Biochemist: The problem here is how to grip a helical surface crowded with carboxylates, which are costly to strip of water, with a flanking loop and a few hydrophobic side chains nearby. The target is the exodeoxyribonuclease 7 small subunit from Corynebacterium nuruki, and the binder is a nanobody.

The target sequence is MTEPTQQQTFRPLDDLSYEQARDELVEVVKILELGQMSLDESLRYWERGEELAAYCGRYLDGASKKVEEALARRDGEGQGREQGPEQGQA

The starting nanobody is QVQLVESGGGLVQVGGSLRLSCVVSGSIFDISSVGWYRQAPGKRREMVADIYSGGSTNYAGSVKGRFTISRDNAKKTSYLQMNNVKPEDTGVYYCRLGPPDNYWGQGTQVTVSS

Folding the sequences together gives this model.
């Protein structure tokens, strides 16, 4: 059968914004916490949860590195330090 | 155990409005996302809109600004408000409960006429 459901039920991660991935992760965790699923279903949810968590982590890591690069650029500018050994006559 | 029943489909004139409903049996609704999909004759089934239990929504580009998805957890119901409908909106509309398993309704026909 070539029914459209041959792919799994989950949306591709590439189609999700960070906020959507976070919301889905919260849903997956809550469904797992209910404990009302078969082992096979629980494993599918667990695997999806791990995928979502990794996706969110990569997204946040990318944002963190951009901040770190901006701060490093300021540290490089800071090597030029205040004008003014003469201003700091103390 | 989980049943989804769509309703509200029918004939609507171009430019008109229609509201579809999807009633879901069971408390799993409260923690699951709801999706609406449609299938026109000769075309593949396509996503129209999704809403997560956390409130995030997603819309196909072809319906952005015209359709609004919502949910009422007390009634275990999702709504798809279709405004300014076009002939291209004709098709069978299905609701889906996920993730992870695909629970689908039987579908409701929407026909847009001039």
């Amino acid at each position: 059968m070539t029914e459209p459901t041959q792919q799994q039920t989950f949306r591709p991660l590439d189609d999700l914004s960070y906020e959507q991935a976070r919301d889905e992760l919260v849903e997956v965790v809550k469904i797992l916490e209910l404990g009302q699923m078969s082992l096979d279903e629980s494993l599918r949810y667990w695997e999806r949860g791990e995928e979502l968590a990794a996706y969110c982590g990569r997204y946040l890591d990318g944002a963190s590195k951009k901040v770190e690069e901006a701060l490093a650029r300021r540290d490089g500018e800071g090597q030029g330090r205040e004008q003014g050994p003469e201003q700091g006559q103390a | 155990q989980v049943q989804l029943v769509e309703s509200g489909g029918g004939l609507v004139q171009v430019g008109g409005s229609l509201r579809l409903s999807c009633v879901v049996s069971g408390s799993i609704f409260d923690i699951s996302s709801v999706g609406w999909y449609r299938q026109a004759p000769g075309k593949r089934r396509e996503m129209v809109a999704d809403i997560y239990s956390g409130g995030s929504t997603n819309y196909a580009g072809s319906v952005k600004g015209r359709f609004t998805i919502s949910r009422d957890n007390a009634k275990k119901t999702s709504y798809l408000q279709m405004n300014n409908v076009k002939p291209e909106d004709t098709g069978v509309y299905y609701c889906r409960l996920g993730p992870p398993d695909n629970y689908w309704g039987q579908g409701t026909q929407v026909t847009v006429s001039s």

Structural biologist: Every structure and binding outcome here comes from computation, not measurement. Nanobody numbering is sequential along the chain. At the start, its CDR1 reaches the target's Glu27, Lys30, Ile31 and Leu34, CDR2 spans Arg11 and the helix from Gln20 to Glu27, and CDR3 meets Glu24, Glu41, Arg44 and Tyr45.

Biochemist: What happens with I31S in CDR1 and Y52N in CDR2?

Structural biologist: The mutant comes out behind in the prediction. In the parent, meaning the best design so far, the binder's Ile31 rests against the target's Lys30, Ile31 and Leu34, while Tyr52 lies across Gln20, Asp23, Glu24 and Glu27. Both become smaller and polar, and the mutant cannot be placed reliably.

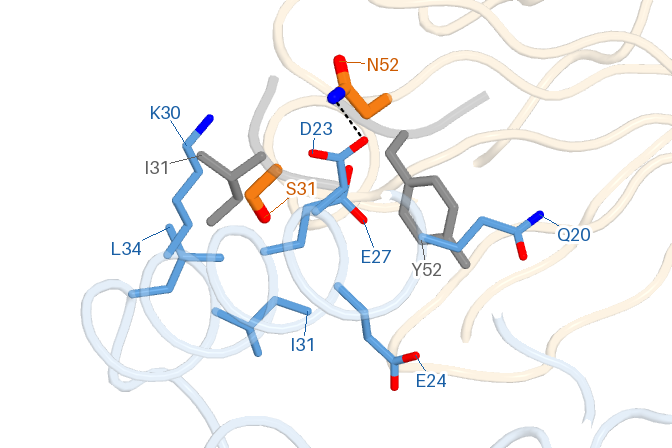
I31S and Y52N near the target's Glu24, Glu27, Ile31 and Leu34, with old side chains gray, new ones orange and target residues blue. Here and below, any dashes link polar atoms that lie close in one sampled model; the text follows the consensus of the predictions, so the two can differ.

Biochemist: And Y52N alone?

Structural biologist: It also falls behind, again without a dependable pose, so this substitution is enough to do harm. Asparagine probably cannot cover the helix as a broad ring does.

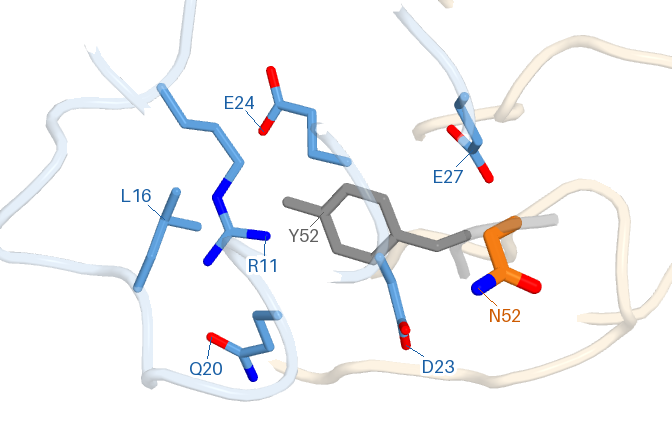
Y52N beside the target's Gln20, Asp23, Glu24 and Glu27.

Biochemist: What about Y52F with N58D, both in CDR2?

Structural biologist: That pair comes out ahead in the prediction and becomes the parent. Phe52 keeps tyrosine's contacts, suggesting that the hydroxyl is dispensable. Asn58 merely leaned on the target's Arg11, whereas Asp58 forms a salt bridge with it and touches Gln20. The charge pairing is a plausible benefit, though the substitutions are not separated.

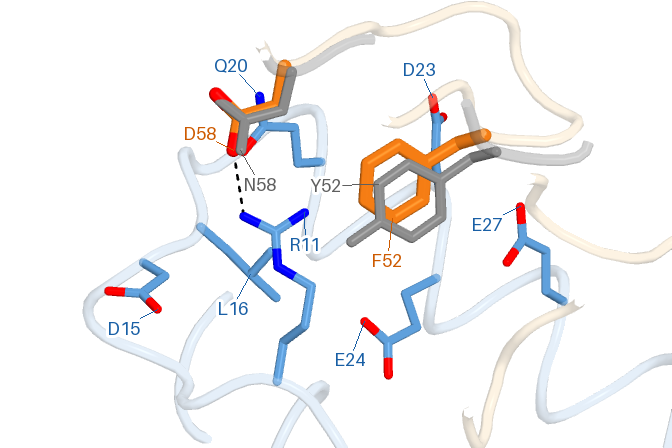
Y52F and N58D with the target's Arg11, Gln20, Asp23, Glu24 and Glu27.

Biochemist: How do S56Y in CDR2 and P99F in CDR3 fare?

Structural biologist: Far behind, with no trustworthy model of the complex. The parent's Ser56 hydrogen-bonds to the target's Asp23, and Pro99 nestles among Phe10, Glu24, Glu27, Val28 and Ile31, its backbone bonding to Tyr45. Either new ring might crowd a close fit.

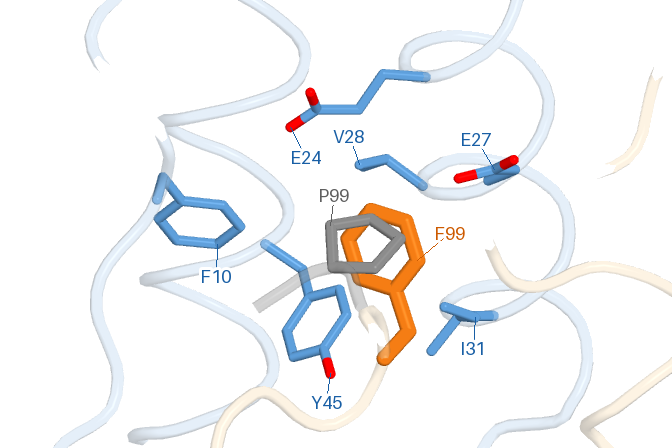
P99F, laid onto the parent's pose, among the target's Phe10, Glu24, Val28, Ile31 and Tyr45.

Biochemist: Suppose the binder carries F52M.

Structural biologist: The prediction puts it far behind, and its placement is uncertain. Methionine is hydrophobic but flexible, so I infer that the stretch from the target's Gln20 to Glu27 prefers a flat aromatic face.

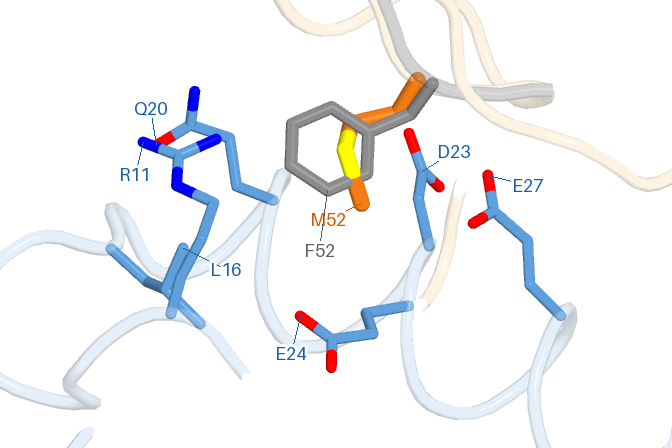
F52M near the target's Gln20, Asp23, Glu24 and Glu27.

Biochemist: What do S33T in CDR1 and D58E do?

Structural biologist: They come out behind. Thr33 keeps serine's backbone hydrogen bond to the target's Glu27 and adds side-chain bonding. Glu58 hydrogen-bonds to Gln20 and still touches Arg11, but the salt bridge is gone. That loss may outweigh the gains.

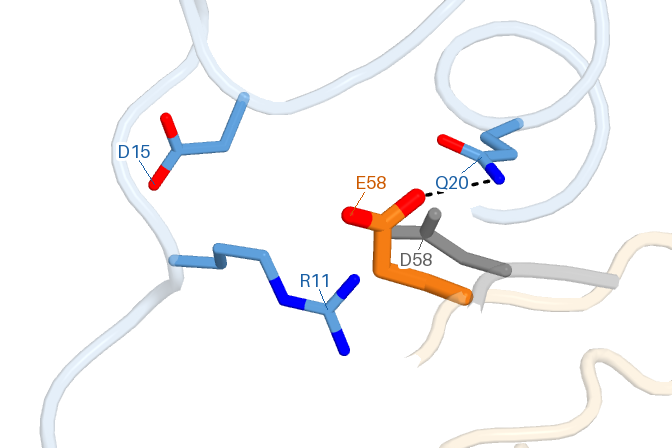
D58E with the target's Arg11, Asp15 and Gln20.

Biochemist: And P100T in CDR3?

Structural biologist: This mutant moves ahead in the prediction and is the new parent. Thr100 retains proline's contacts with the target's Phe10 and Tyr45 and also reaches Gln8. Nearby, the binder's Pro99 settles against Tyr45 and leaves Glu27 and Val28, while Ser56 gains Glu19 and Gln20. Removing the proline ring may let CDR3 fit the target's loop better.

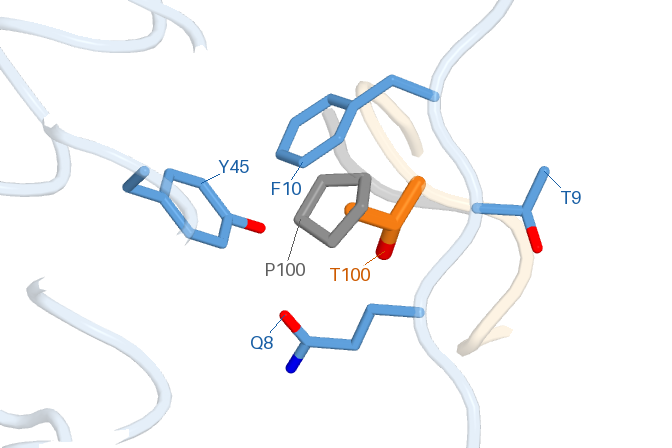
P100T beside the target's Gln8, Thr9, Phe10 and Tyr45.

Biochemist: What does S53D do in CDR2?

Structural biologist: It lands far behind. Ser53 hydrogen-bonds to the target's Glu27 through both backbone and side chain. Asp53 gives that up for a salt bridge with Lys30, and the pose shifts, drawing the binder's Phe52 off Gln20 and bringing its Arg96 near the target's Arg11. Repulsion from Glu27 is a likely cause.

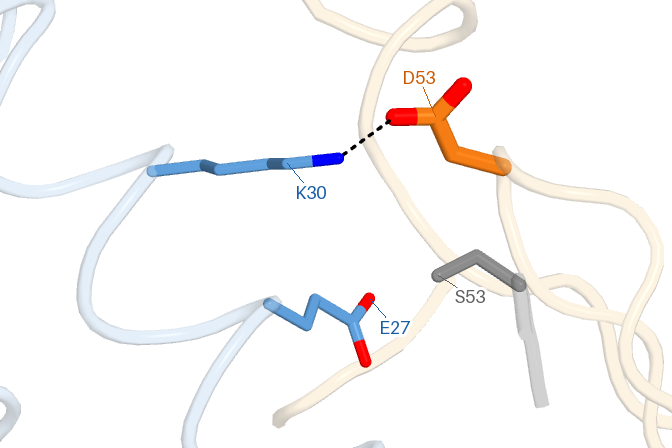
S53D with the target's Glu27 and Lys30.

Biochemist: How about S53V with N102R in CDR3?

Structural biologist: The pair trails far behind. Val53 loses the bonds to the target's Glu27 and only grazes Asp23. Asn102 had skimmed Thr5, Gln7 and Gln8, whereas Arg102 bonds to the backbone of Gln36 and touches Met37. These gains apparently cannot offset the disruption of CDR2, where Phe52 also leaves Glu24, but either substitution could be responsible.

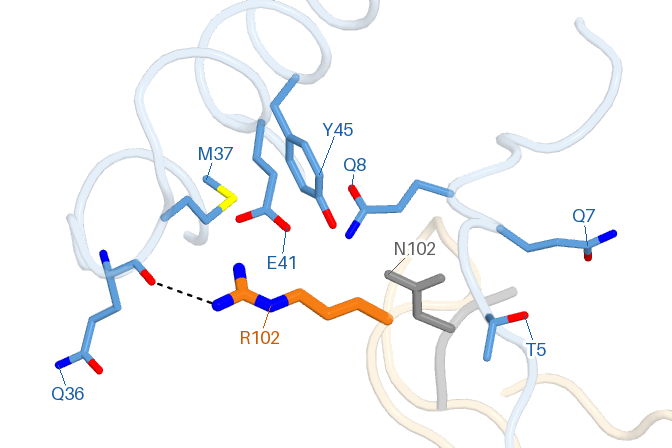
N102R with the target's Gln7, Gln8, Gln36 and Met37.

Biochemist: What follows from P99M?

Structural biologist: It comes out far behind in the prediction, with no reliable docking. The parent's Pro99 sits among the target's Phe10, Glu24, Ile31 and Tyr45. As with phenylalanine, a larger side chain may not fit, or the loop may need proline's rigidity here.

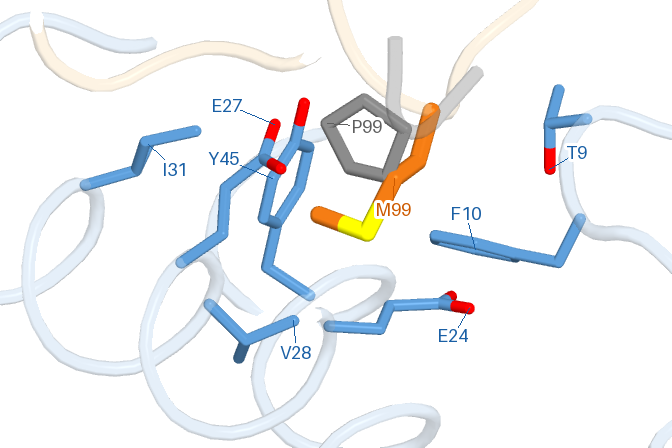
P99M among the target's Phe10, Glu24, Ile31 and Tyr45.

Biochemist: And F52N together with G54R in CDR2?

Structural biologist: Far behind as well, and the pose is unresolved. Gly54 only brushed the target's Asp23 and Glu27. Arginine could in principle pair with them, but the simultaneous loss of the Phe52 ring prevents judging it.

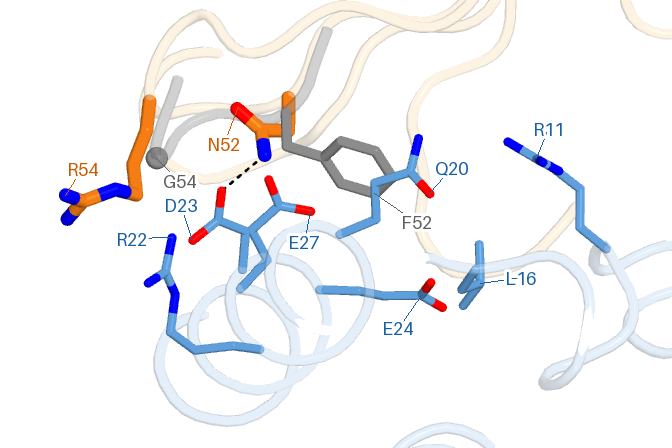
F52N and G54R near the target's Gln20, Asp23, Glu24 and Glu27.

Biochemist: What about S32R in CDR1 with T100L?

Structural biologist: The prediction places this mutant ahead, so both substitutions carry forward. Ser32 hardly reached the target's Glu27 and Ile31, while Arg32 lies against Ile31 and hydrogen-bonds to Tyr45. Leu100 keeps threonine's contacts and adds Thr9. The binder's Asp101 gains a hydrogen bond to Thr9, and Asn102 gains one to Glu41. Fuller coverage around Tyr45 and the loop may explain it, though neither substitution can claim sole credit.

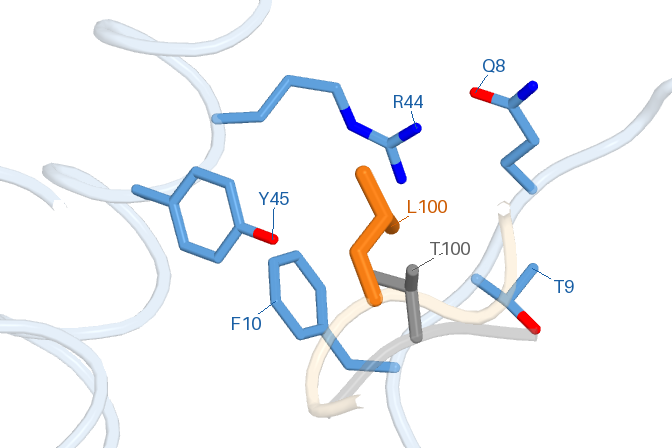
T100L with the target's Gln8, Thr9, Phe10 and Tyr45.

Biochemist: How does S53A with D58E compare?

Structural biologist: It drops behind the parent. Ala53 keeps the backbone bond to the target's Glu27 but has no hydroxyl to offer. Glu58 retains the Arg11 salt bridge this time, yet loses Gln20. Either loss could matter.

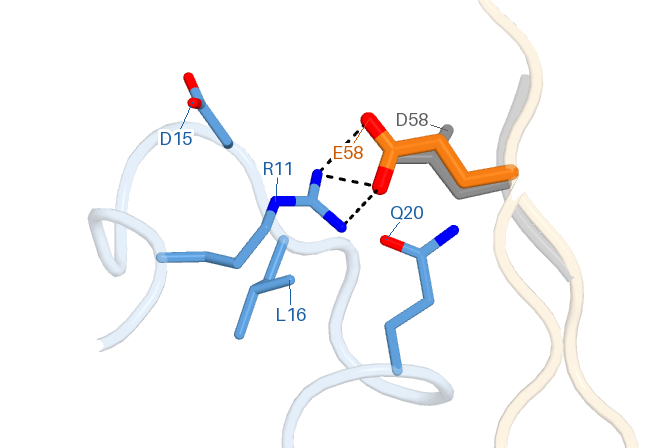
D58E beside the target's Arg11, Leu16 and Gln20.

Biochemist: And S33F?

Structural biologist: That one comes out behind. Phe33 preserves the backbone bond to the target's Glu27 and leans on that residue, and Leu100 gains a backbone bond to Tyr45. However, the binder's Ile31 loses the target's Leu34. The ring may nudge CDR1 aside, though the contacts do not clearly explain the result.

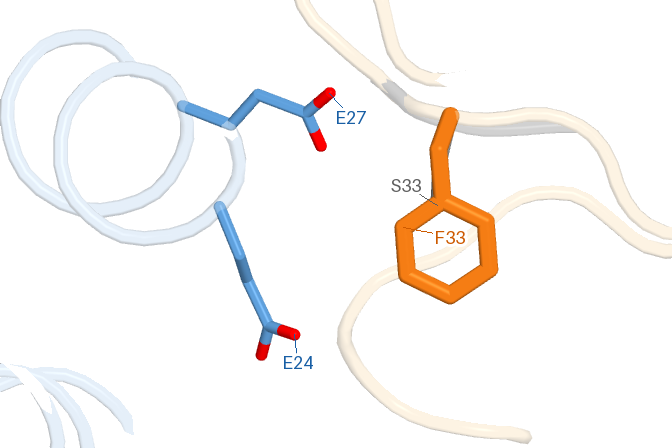
S33F near the target's Glu24 and Glu27.

Biochemist: What happens with I31L and, in CDR3, D101T?

Structural biologist: The mutant finishes behind in the prediction. Leu31 keeps the target's Lys30 and Leu34 but misses its Ile31, although the binder's Ile28 now reaches Leu34. Thr101 still bonds to the backbone of Thr9, but loses aspartate's bond to that side chain and its contact with Gln8. Both positions seem to fit less completely.

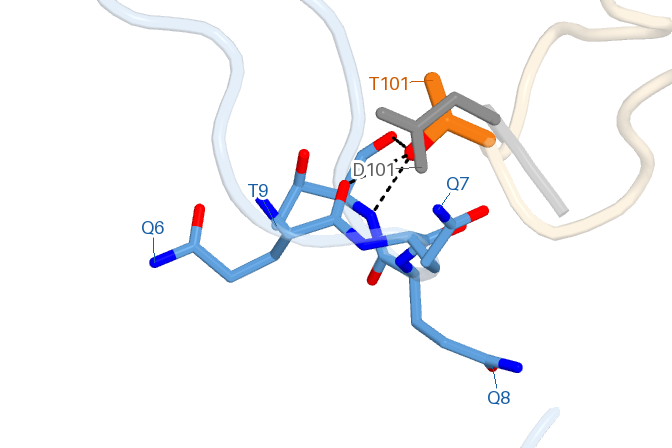
D101T with the target's Gln7, Gln8 and Thr9.

Biochemist: Where do S33R and L100Y land?

Structural biologist: Far behind the parent. Arg33 adds a salt bridge to the target's Glu24 but approaches the positive Arg11. Tyr100 keeps leucine's contacts and hydrogen-bonds to Arg44. Meanwhile the binder's Asp101 loses its bonds to the Thr9 backbone and sits near Glu41. Like charges and a disturbed loop probably cost more than the new bonds return.

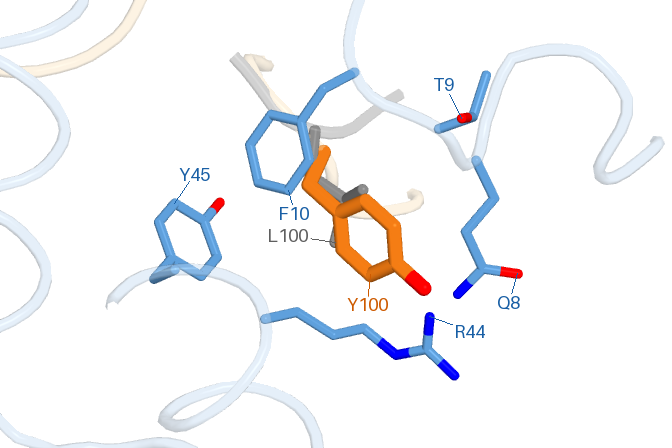
L100Y with the target's Thr9, Phe10, Arg44 and Tyr45.

Biochemist: And S53R with N102G?

Structural biologist: They come out far behind, with no credible pose. The substitutions remove the serine hydroxyl that bonds to the target's Glu27 and the asparagine side chain that meets Gln8 and Glu41. Arginine complements Glu27 in charge but may be too bulky there.

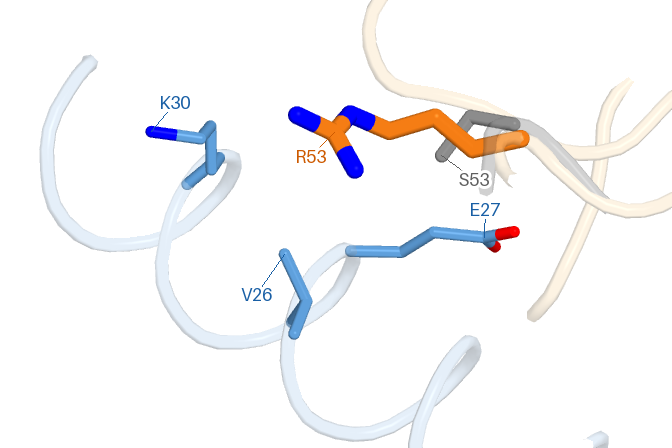
S53R near the target's Val26, Glu27 and Lys30.

Biochemist: What does G55Q change in CDR2?

Structural biologist: The mutant comes out about level in the prediction, so the parent stays. Like glycine, Gln55 makes only glancing contact with the target's Asp23, which suggests a peripheral position.

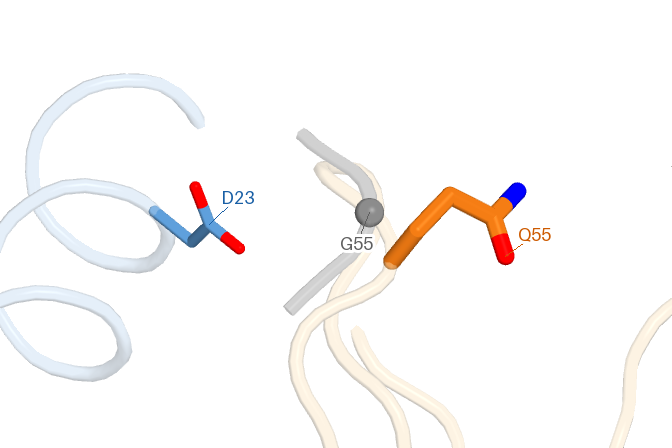
G55Q beside the target's Asp23.

Biochemist: Which design is best overall?

Structural biologist: The one carrying S32R, Y52F, N58D and P100L. It comes out far ahead of the start in the prediction, with a confidently modelled interface.

Its sequence is QVQLVESGGGLVQVGGSLRLSCVVSGSIFDIRSVGWYRQAPGKRREMVADIFSGGSTDYAGSVKGRFTISRDNAKKTSYLQMNNVKPEDTGVYYCRLGPLDNYWGQGTQVTVSS

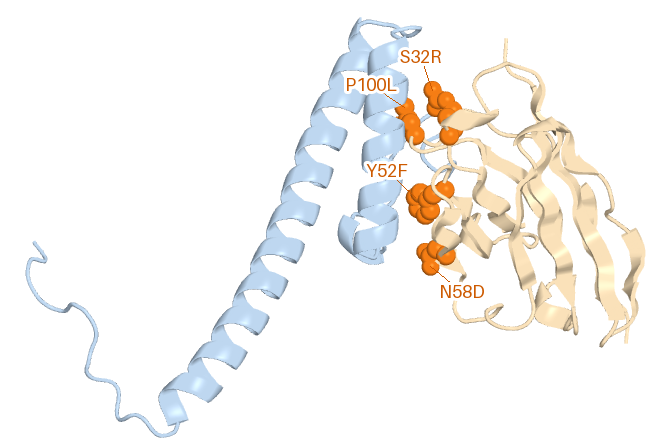
The final complex, with the target pale blue, the binder pale orange and side chains that differ from the start as orange spheres.

Biochemist: So what does this target want from a binder?

Structural biologist: Along the acidic helix, the predictions favor an aromatic ring at binder position 52, with small hydrogen-bonding serines at 53 for the target's Glu27 and at 56 for Asp23, and serine kept at 33. The binder's Asp50 and Asp58 pair with Arg11, and its Ile31 covers the target's Ile31 and Leu34. Around the target's Phe10 and Tyr45, they favor proline at 99 and leucine at 100, with Arg32 alongside, while Asp101 holds Thr9 and Asn102 meets Glu41. Several of these preferences rest on paired substitutions.

The predictions argue against losing the ring at 52, putting a carboxylate at 53, enlarging 33 or 99, and adding a salt bridge at the expense of established hydrogen bonds.